# Side-chain edits in a minibinder for NAD(P)H-hydrate epimerase

The target, NAD(P)H-hydrate epimerase from Rhodobacterales: MSGAVPADCLTSAQMRAVERAAMASGAVTGRTLMERAGRGVVEALRARRSDLVVPGQRAVVLCGPGNNGGDGYVIARLLREAGLDVGVFGMGAIPDLPPDARANAEVWRELGEIASLEVVALPADGAPVLVIDSLFGIGQRGPLDDVLAPVHRAVGRCRGAVFMVAVDVPTGYDADAGTMLAAQPLSADLIVTFHRAKPAHRMPPLADTALVVAGIGL

The starting binder, 64 residues long: MDDKYENDDLLGIAILKLLDDMKDPEDKAKLYALLNELDEKGMSGEEMVRRYKEFLEEYKRSKQ

Predicted starting complex, target first:
Amino acid sequence: MSGAVPADCLTSAQMRAVERAAMASGAVTGRTLMERAGRGVVEALRARRSDLVVPGQRAVVLCGPGNNGGDGYVIARLLREAGLDVGVFGMGAIPDLPPDARANAEVWRELGEIASLEVVALPADGAPVLVIDSLFGIGQRGPLDDVLAPVHRAVGRCRGAVFMVAVDVPTGYDADAGTMLAAQPLSADLIVTFHRAKPAHRMPPLADTALVVAGIGL
Amino acid sequence: MDDKYENDDLLGIAILKLLDDMKDPEDKAKLYALLNELDEKGMSGEEMVRRYKEFLEEYKRSKQ
Repeated sequence: MSGAVPADCLTSAQMRAVERAAMASGAVTGRTLMERAGRGVVEALRARRSDLVVPGQRAVVLCGPGNNGGDGYVIARLLREAGLDVGVFGMGAIPDLPPDARANAEVWRELGEIASLEVVALPADGAPVLVIDSLFGIGQRGPLDDVLAPVHRAVGRCRGAVFMVAVDVPTGYDADAGTMLAAQPLSADLIVTFHRAKPAHRMPPLADTALVVAGIGL
Repeated sequence: MDDKYENDDLLGIAILKLLDDMKDPEDKAKLYALLNELDEKGMSGEEMVRRYKEFLEEYKRSKQ
């Protein structure tokens, strides 16, 4: 299945190895890499849509139960610091999150609330909204239809423009095979991934989506 | 030879720098295979460092 991986991509297994190796000595922590990942997303967004990274702009950040969700909590904090009106919808109880994601969720909670993903809502007043899909990255497995149902409902009710940013890999696609993990994966207007592209990024439909590869300190 | 590929404290960064600098597809394939090996269950950080150093020494020899 993955025997023809493009030369400039890394599979999920290879990316895990790179990240574990980066932290092998303890000199670089997962917390530091997560901070850099979140900053990389905001910088990529600012470069492409500076008009959406301005005080008063409404943003919704969707945080999964793992480290991709941790990136989301960093992004939420950074957008709030930039003056955006940020709503955060999360999966998983904070005590059950992996350590780095938990730490960043706790930092966010000093600034705002974390609502359940099941009650996600987007503005219905016609104003544009920035949506950060930080639900799942390279480790995502299906089926994800139940996870995505409330998101699709919220987007479907939104009367204004939605600009969707996928952190790492749009939720609903297998990072290695590029196959769908839900009947309707989330779309993306911008994908920001880390270190190297993943095979899914080079496959339809994601190959037609704007992609930024953030080096995050490399 | 520049030690940027040998920094034990920044092993993942060193690996990515080496991958970026490699021009020979056969060399890249070997490094990709190493990454798959490093992902195997139970491998400690110390084992990853040792395996990468062995790879790097073999690679350096092949380029002399």

The site centres on a target helix carrying A13, Q14, R16, A17, V18, R20 and A21, bordered by loop residues L10, S25, R196 and L218. The binder meets it with three helices and nearby loops. However believable they seem, all structures and binding effects here are computed, not measured. Each design is made from the current lead, the best design so far.

## L11N and D20V

In binder helix 1, L11 rests against target A21 and D20 forms a salt bridge with target R196. What follows from L11N and D20V together?

The design ranks far worse than the start, and no reliable binding pose emerges. Losing both a nonpolar contact and a charge pair could explain this, though the effects cannot be separated.

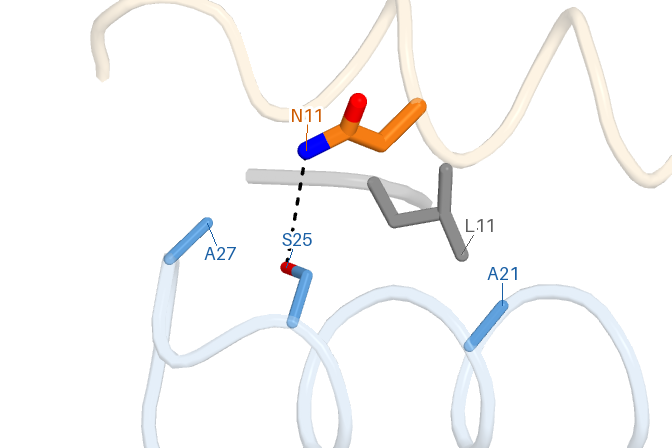
L11N beside target A21, S25 and A27, with the old side chain gray, the new one orange and target residues blue. In every panel, a dashed line is a polar contact in that particular model; some don't hold up in repeat predictions, and the text doesn't count them.

## D39Y

D39, in binder helix 2, lies against target A13 and R16 and pairs with the arginine's charge. How does tyrosine fare there?

It underperforms the start in silico, leaving the binder's placement uncertain. A bulky neutral ring is probably a poor substitute for a compact carboxylate beside arginine.

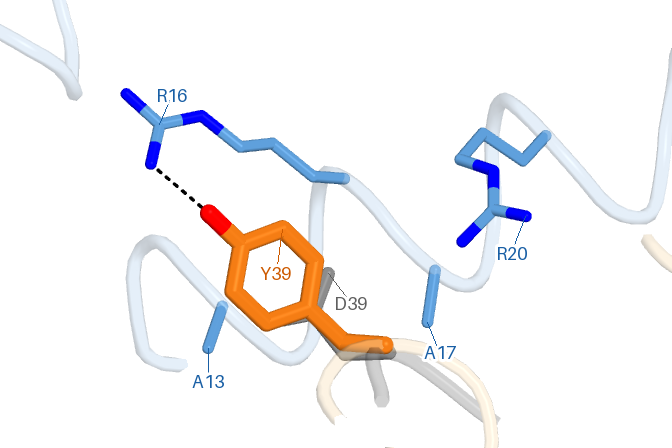
D39Y with target A13, R16, A17 and R20.

## D9L and E40W

Binder loop residue D9 touches target S25 and shares a backbone hydrogen bond with it, while E40 in helix 2 grazes target R20. What do D9L and E40W bring?

They rank far worse than the start, with no dependable pose. Two large hydrophobic groups may be ill suited to positions near water, but neither edit can be blamed alone.

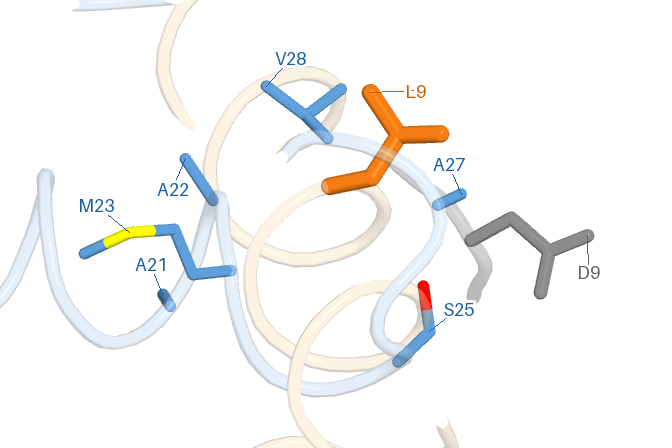
D9L, laid onto the earlier design's pose, near target A21, S25 and V28.

## G42E

G42, in the loop after binder helix 2, has no lasting target contact. Does glutamate change the ranking?

The design ranks better and replaces the start as the current lead. E42 only brushes target R20. Opposite charges may attract here, but so faint a contact explains little.

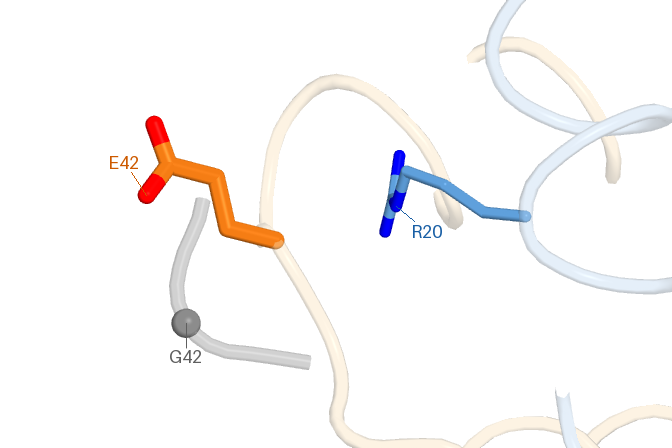
G42E beside target R20.

## K28Y

K28, in binder helix 2, makes no consistent contact with the target. What happens with tyrosine?

The design heavily underperforms the current lead in silico and has no well-defined pose. The contacts do not explain why; a position can evidently matter without steadily touching the target.

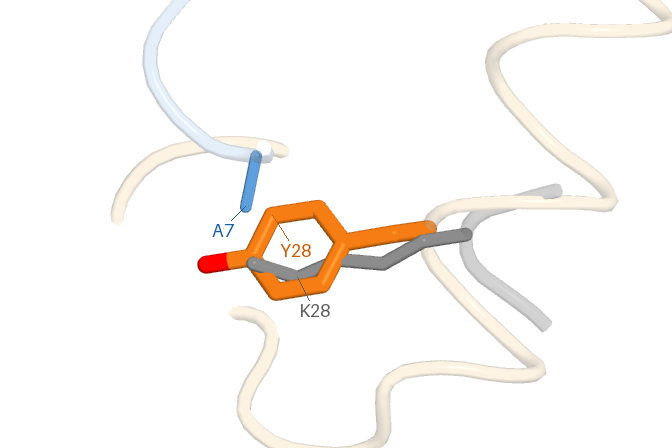
K28Y with target A7.

## L16I

L16, in binder helix 1, nestles among target V18, R196 and L218. How does its isomer, isoleucine, compare?

It ranks worse than the current lead. I16 keeps only the contact with target V18. Isoleucine branches closer to the backbone, which likely keeps it from filling the space that leucine reaches.

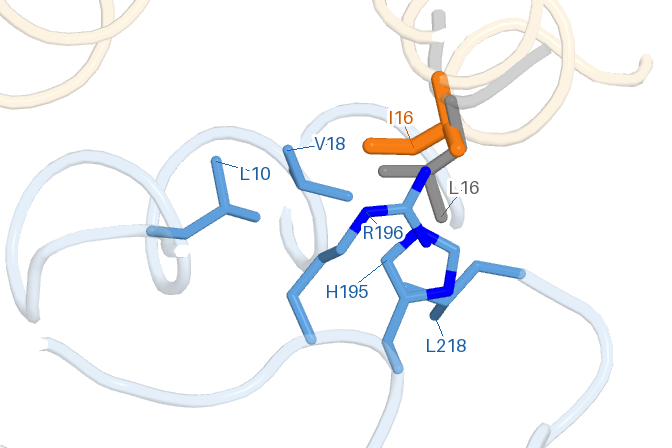
L16I among target L10, V18, H195, R196 and L218.

## D8F and L38F

Binder loop residue D8 skims target S25, and L38 in helix 2 has a backbone hydrogen bond to target R20. What if both become phenylalanine?

The pair outperforms the current lead in silico, and both edits carry forward. F8 has no steady target contact, while F38 retains the backbone bond, which needs no particular side chain. These contacts reveal neither the reason for the gain nor which edit supplies it.

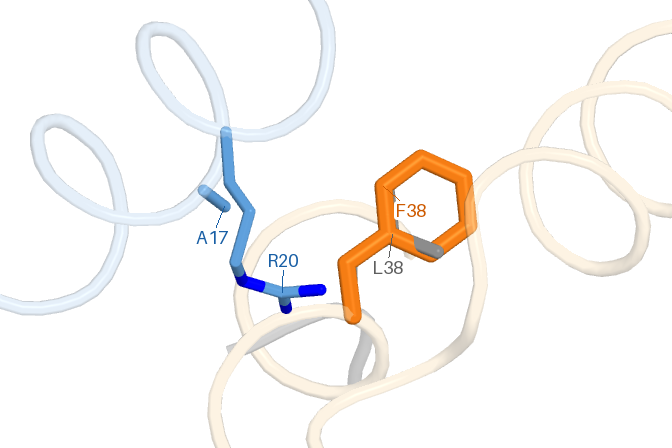
L38F beside target A17 and R20.

## Y32S and F38E

In binder helix 2, Y32 leans on target L10 and Q14, and F38 holds the backbone bond to target R20. Where do Y32S and F38E leave the design?

It ranks far worse than the current lead, and its position on the target is unresolved. Trading two rings for a small alcohol and an acid may strip away packing at the interface or within the binder. Each edit's share is unknown.

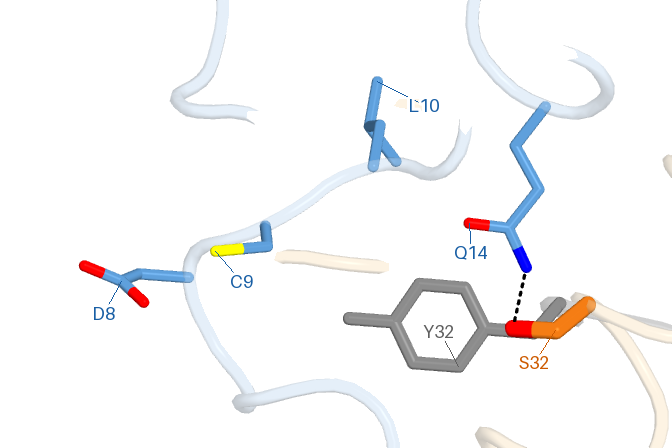
Y32S with target D8, C9, L10 and Q14.

## D20S

Binder D20 pairs with target R196 but also sits near the like charge of the target's D8. What is the net effect of neutral serine?

The design underperforms the current lead in silico by a wide margin, with no trustworthy pose. The salt bridge probably matters more than any repulsion that serine relieves.

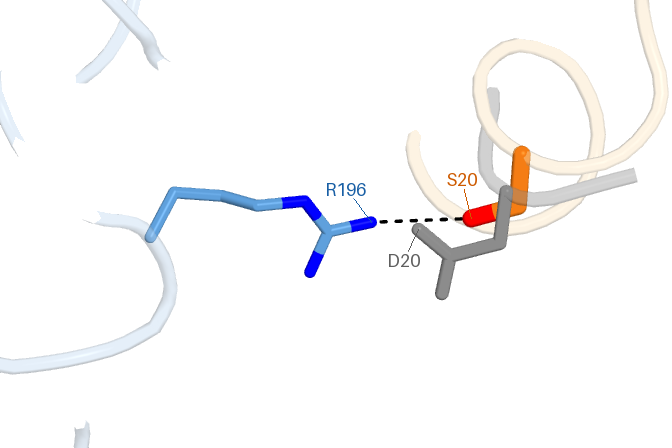
D20S beside target R196.

## Y32L

Binder Y32 presses against target L10 and Q14. How does leucine do in its place?

This design ranks better and becomes the current lead. L32 touches target Q14 but no longer target L10, and binder N36 gains packing against that same glutamine. A smaller, helix-friendly hydrophobic residue may let helix 2 settle more comfortably.

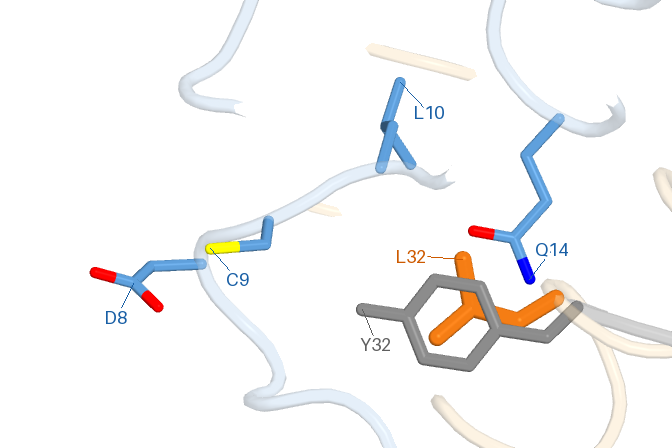
Y32L with target D8, C9, L10 and Q14.

## I13G

I13, in binder helix 1, contacts the target's last residue, L218. What comes of removing its side chain with glycine?

I13G outperforms the current lead in silico and is kept. G13 hardly reaches target L218, and glycine usually destabilizes helices, so the gain has no clear explanation. Relief of crowding is one possibility.

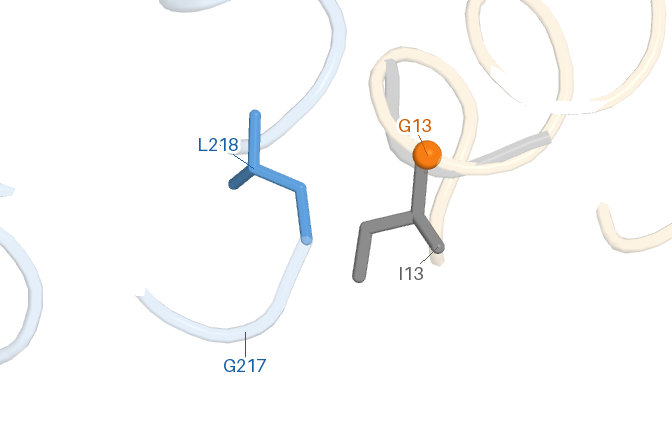
I13G near target G217 and L218.

## L11I

Binder L11 sits against target A21. Does switching to isoleucine matter?

Yes, the design ranks worse than the current lead. I11 still meets target A21, so no lost partner accounts for the drop. Leucine's shape or its greater tendency to form helices may be responsible.

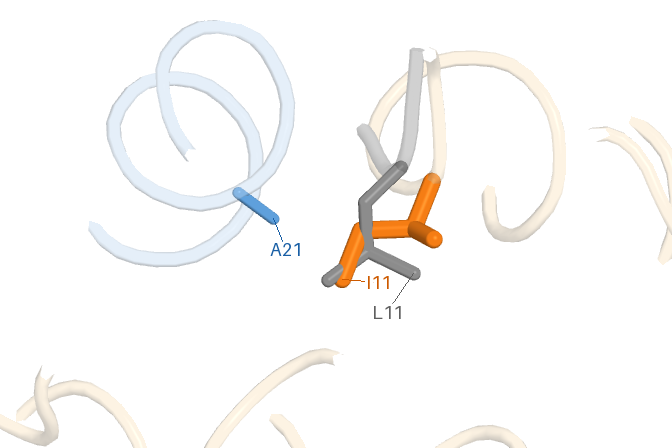
L11I beside target A21.

## E42G

Binder E42 lightly touches target R20. What happens on returning it to glycine?

The ranking is essentially unchanged, and the current lead keeps E42. G42 also just grazes target R20. The earlier advantage of glutamate does not show here, so it may depend on the rest of the sequence.

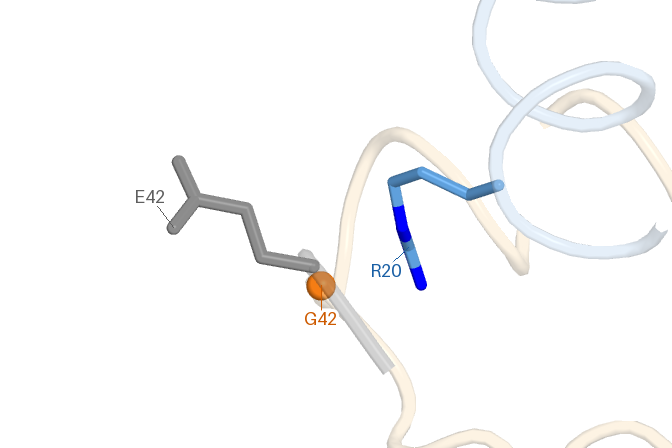
E42G beside target R20.

## N36Y and G45Y

N36, in binder helix 2, hydrogen bonds to target Q14, and G45 in helix 3 scarcely meets target A24. How does tyrosine at both positions fare?

The design ranks far worse than the current lead and finds no convincing pose. The rings may crowd the target helix, and the hydrogen bond may be lost, but neither edit is tested alone.

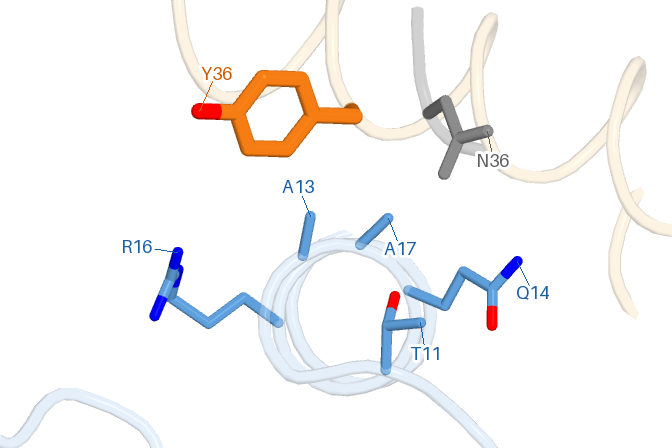
N36Y among target T11, A13, Q14, R16 and A17.

## E42Y

Binder E42 has only glancing contact with target R20. What does tyrosine do there?

It ranks about level with the current lead and is not adopted. Y42 does lie against target R20, yet the closer contact brings no evident benefit. This loop position appears tolerant in the present sequence.

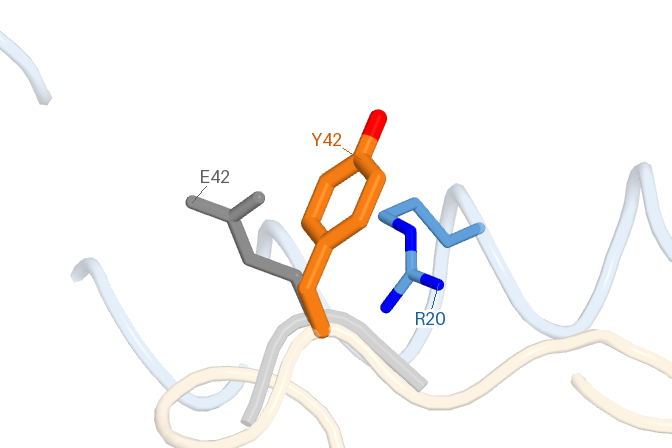
E42Y beside target R20.

## D20Y

Binder D20 holds its salt bridge to target R196. How does the design respond to tyrosine?

It underperforms the current lead in silico. Y20 merely brushes target R196, while binder L16 picks up a contact with target H195. As with serine, losing the charge pair is the likely cost, and the added packing apparently does not repay it.

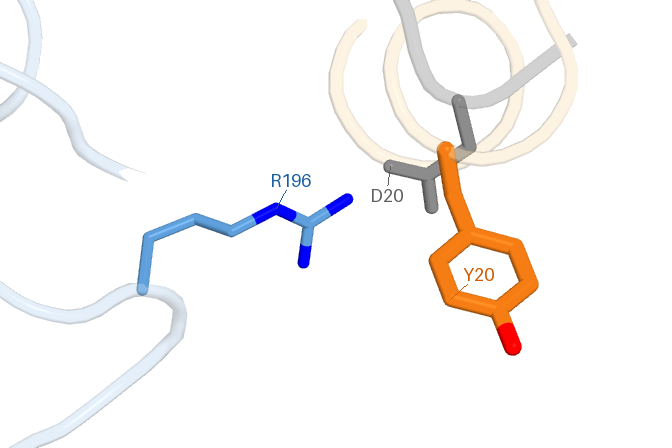
D20Y beside target R196.

## The final design and what the target wants

The best design is the one produced by I13G, carrying D8F, I13G, Y32L, L38F and G42E. It ranks far better than the start, and its interface is predicted with confidence.

Its sequence: MDDKYENFDLLGGAILKLLDDMKDPEDKAKLLALLNEFDEKEMSGEEMVRRYKEFLEEYKRSKQ

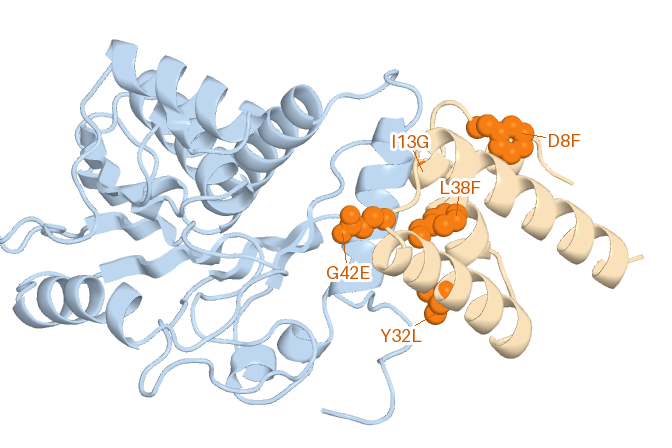
The whole final complex, with the target pale blue, the binder pale orange and side chains that differ from the start as orange spheres.

The predictions favor nonpolar packing along the target helix, flanked by acidic side chains: binder D20 for target R196 and binder D39 for target R16. Leucine is preferred to isoleucine at binder positions 11 and 16, facing target A21 and V18 respectively, and to tyrosine at position 32, facing target Q14.

Binder L35 and M48 add packing along that helix, though neither is varied. Binder N36 offers a compact hydrogen-bonding side chain to target Q14. Backbone hydrogen bonds link binder D9 to target S25, and binder F38 and M43 to target R20. Binder position 13 needs no side chain, and position 42 accepts several kinds.

The predictions argue against removing either salt bridge or placing tyrosine at binder position 28. On the weaker evidence of paired edits, they also disfavor polar replacements at binder positions 11, 32 and 38, and bulky ones at 9, 36, 40 and 45.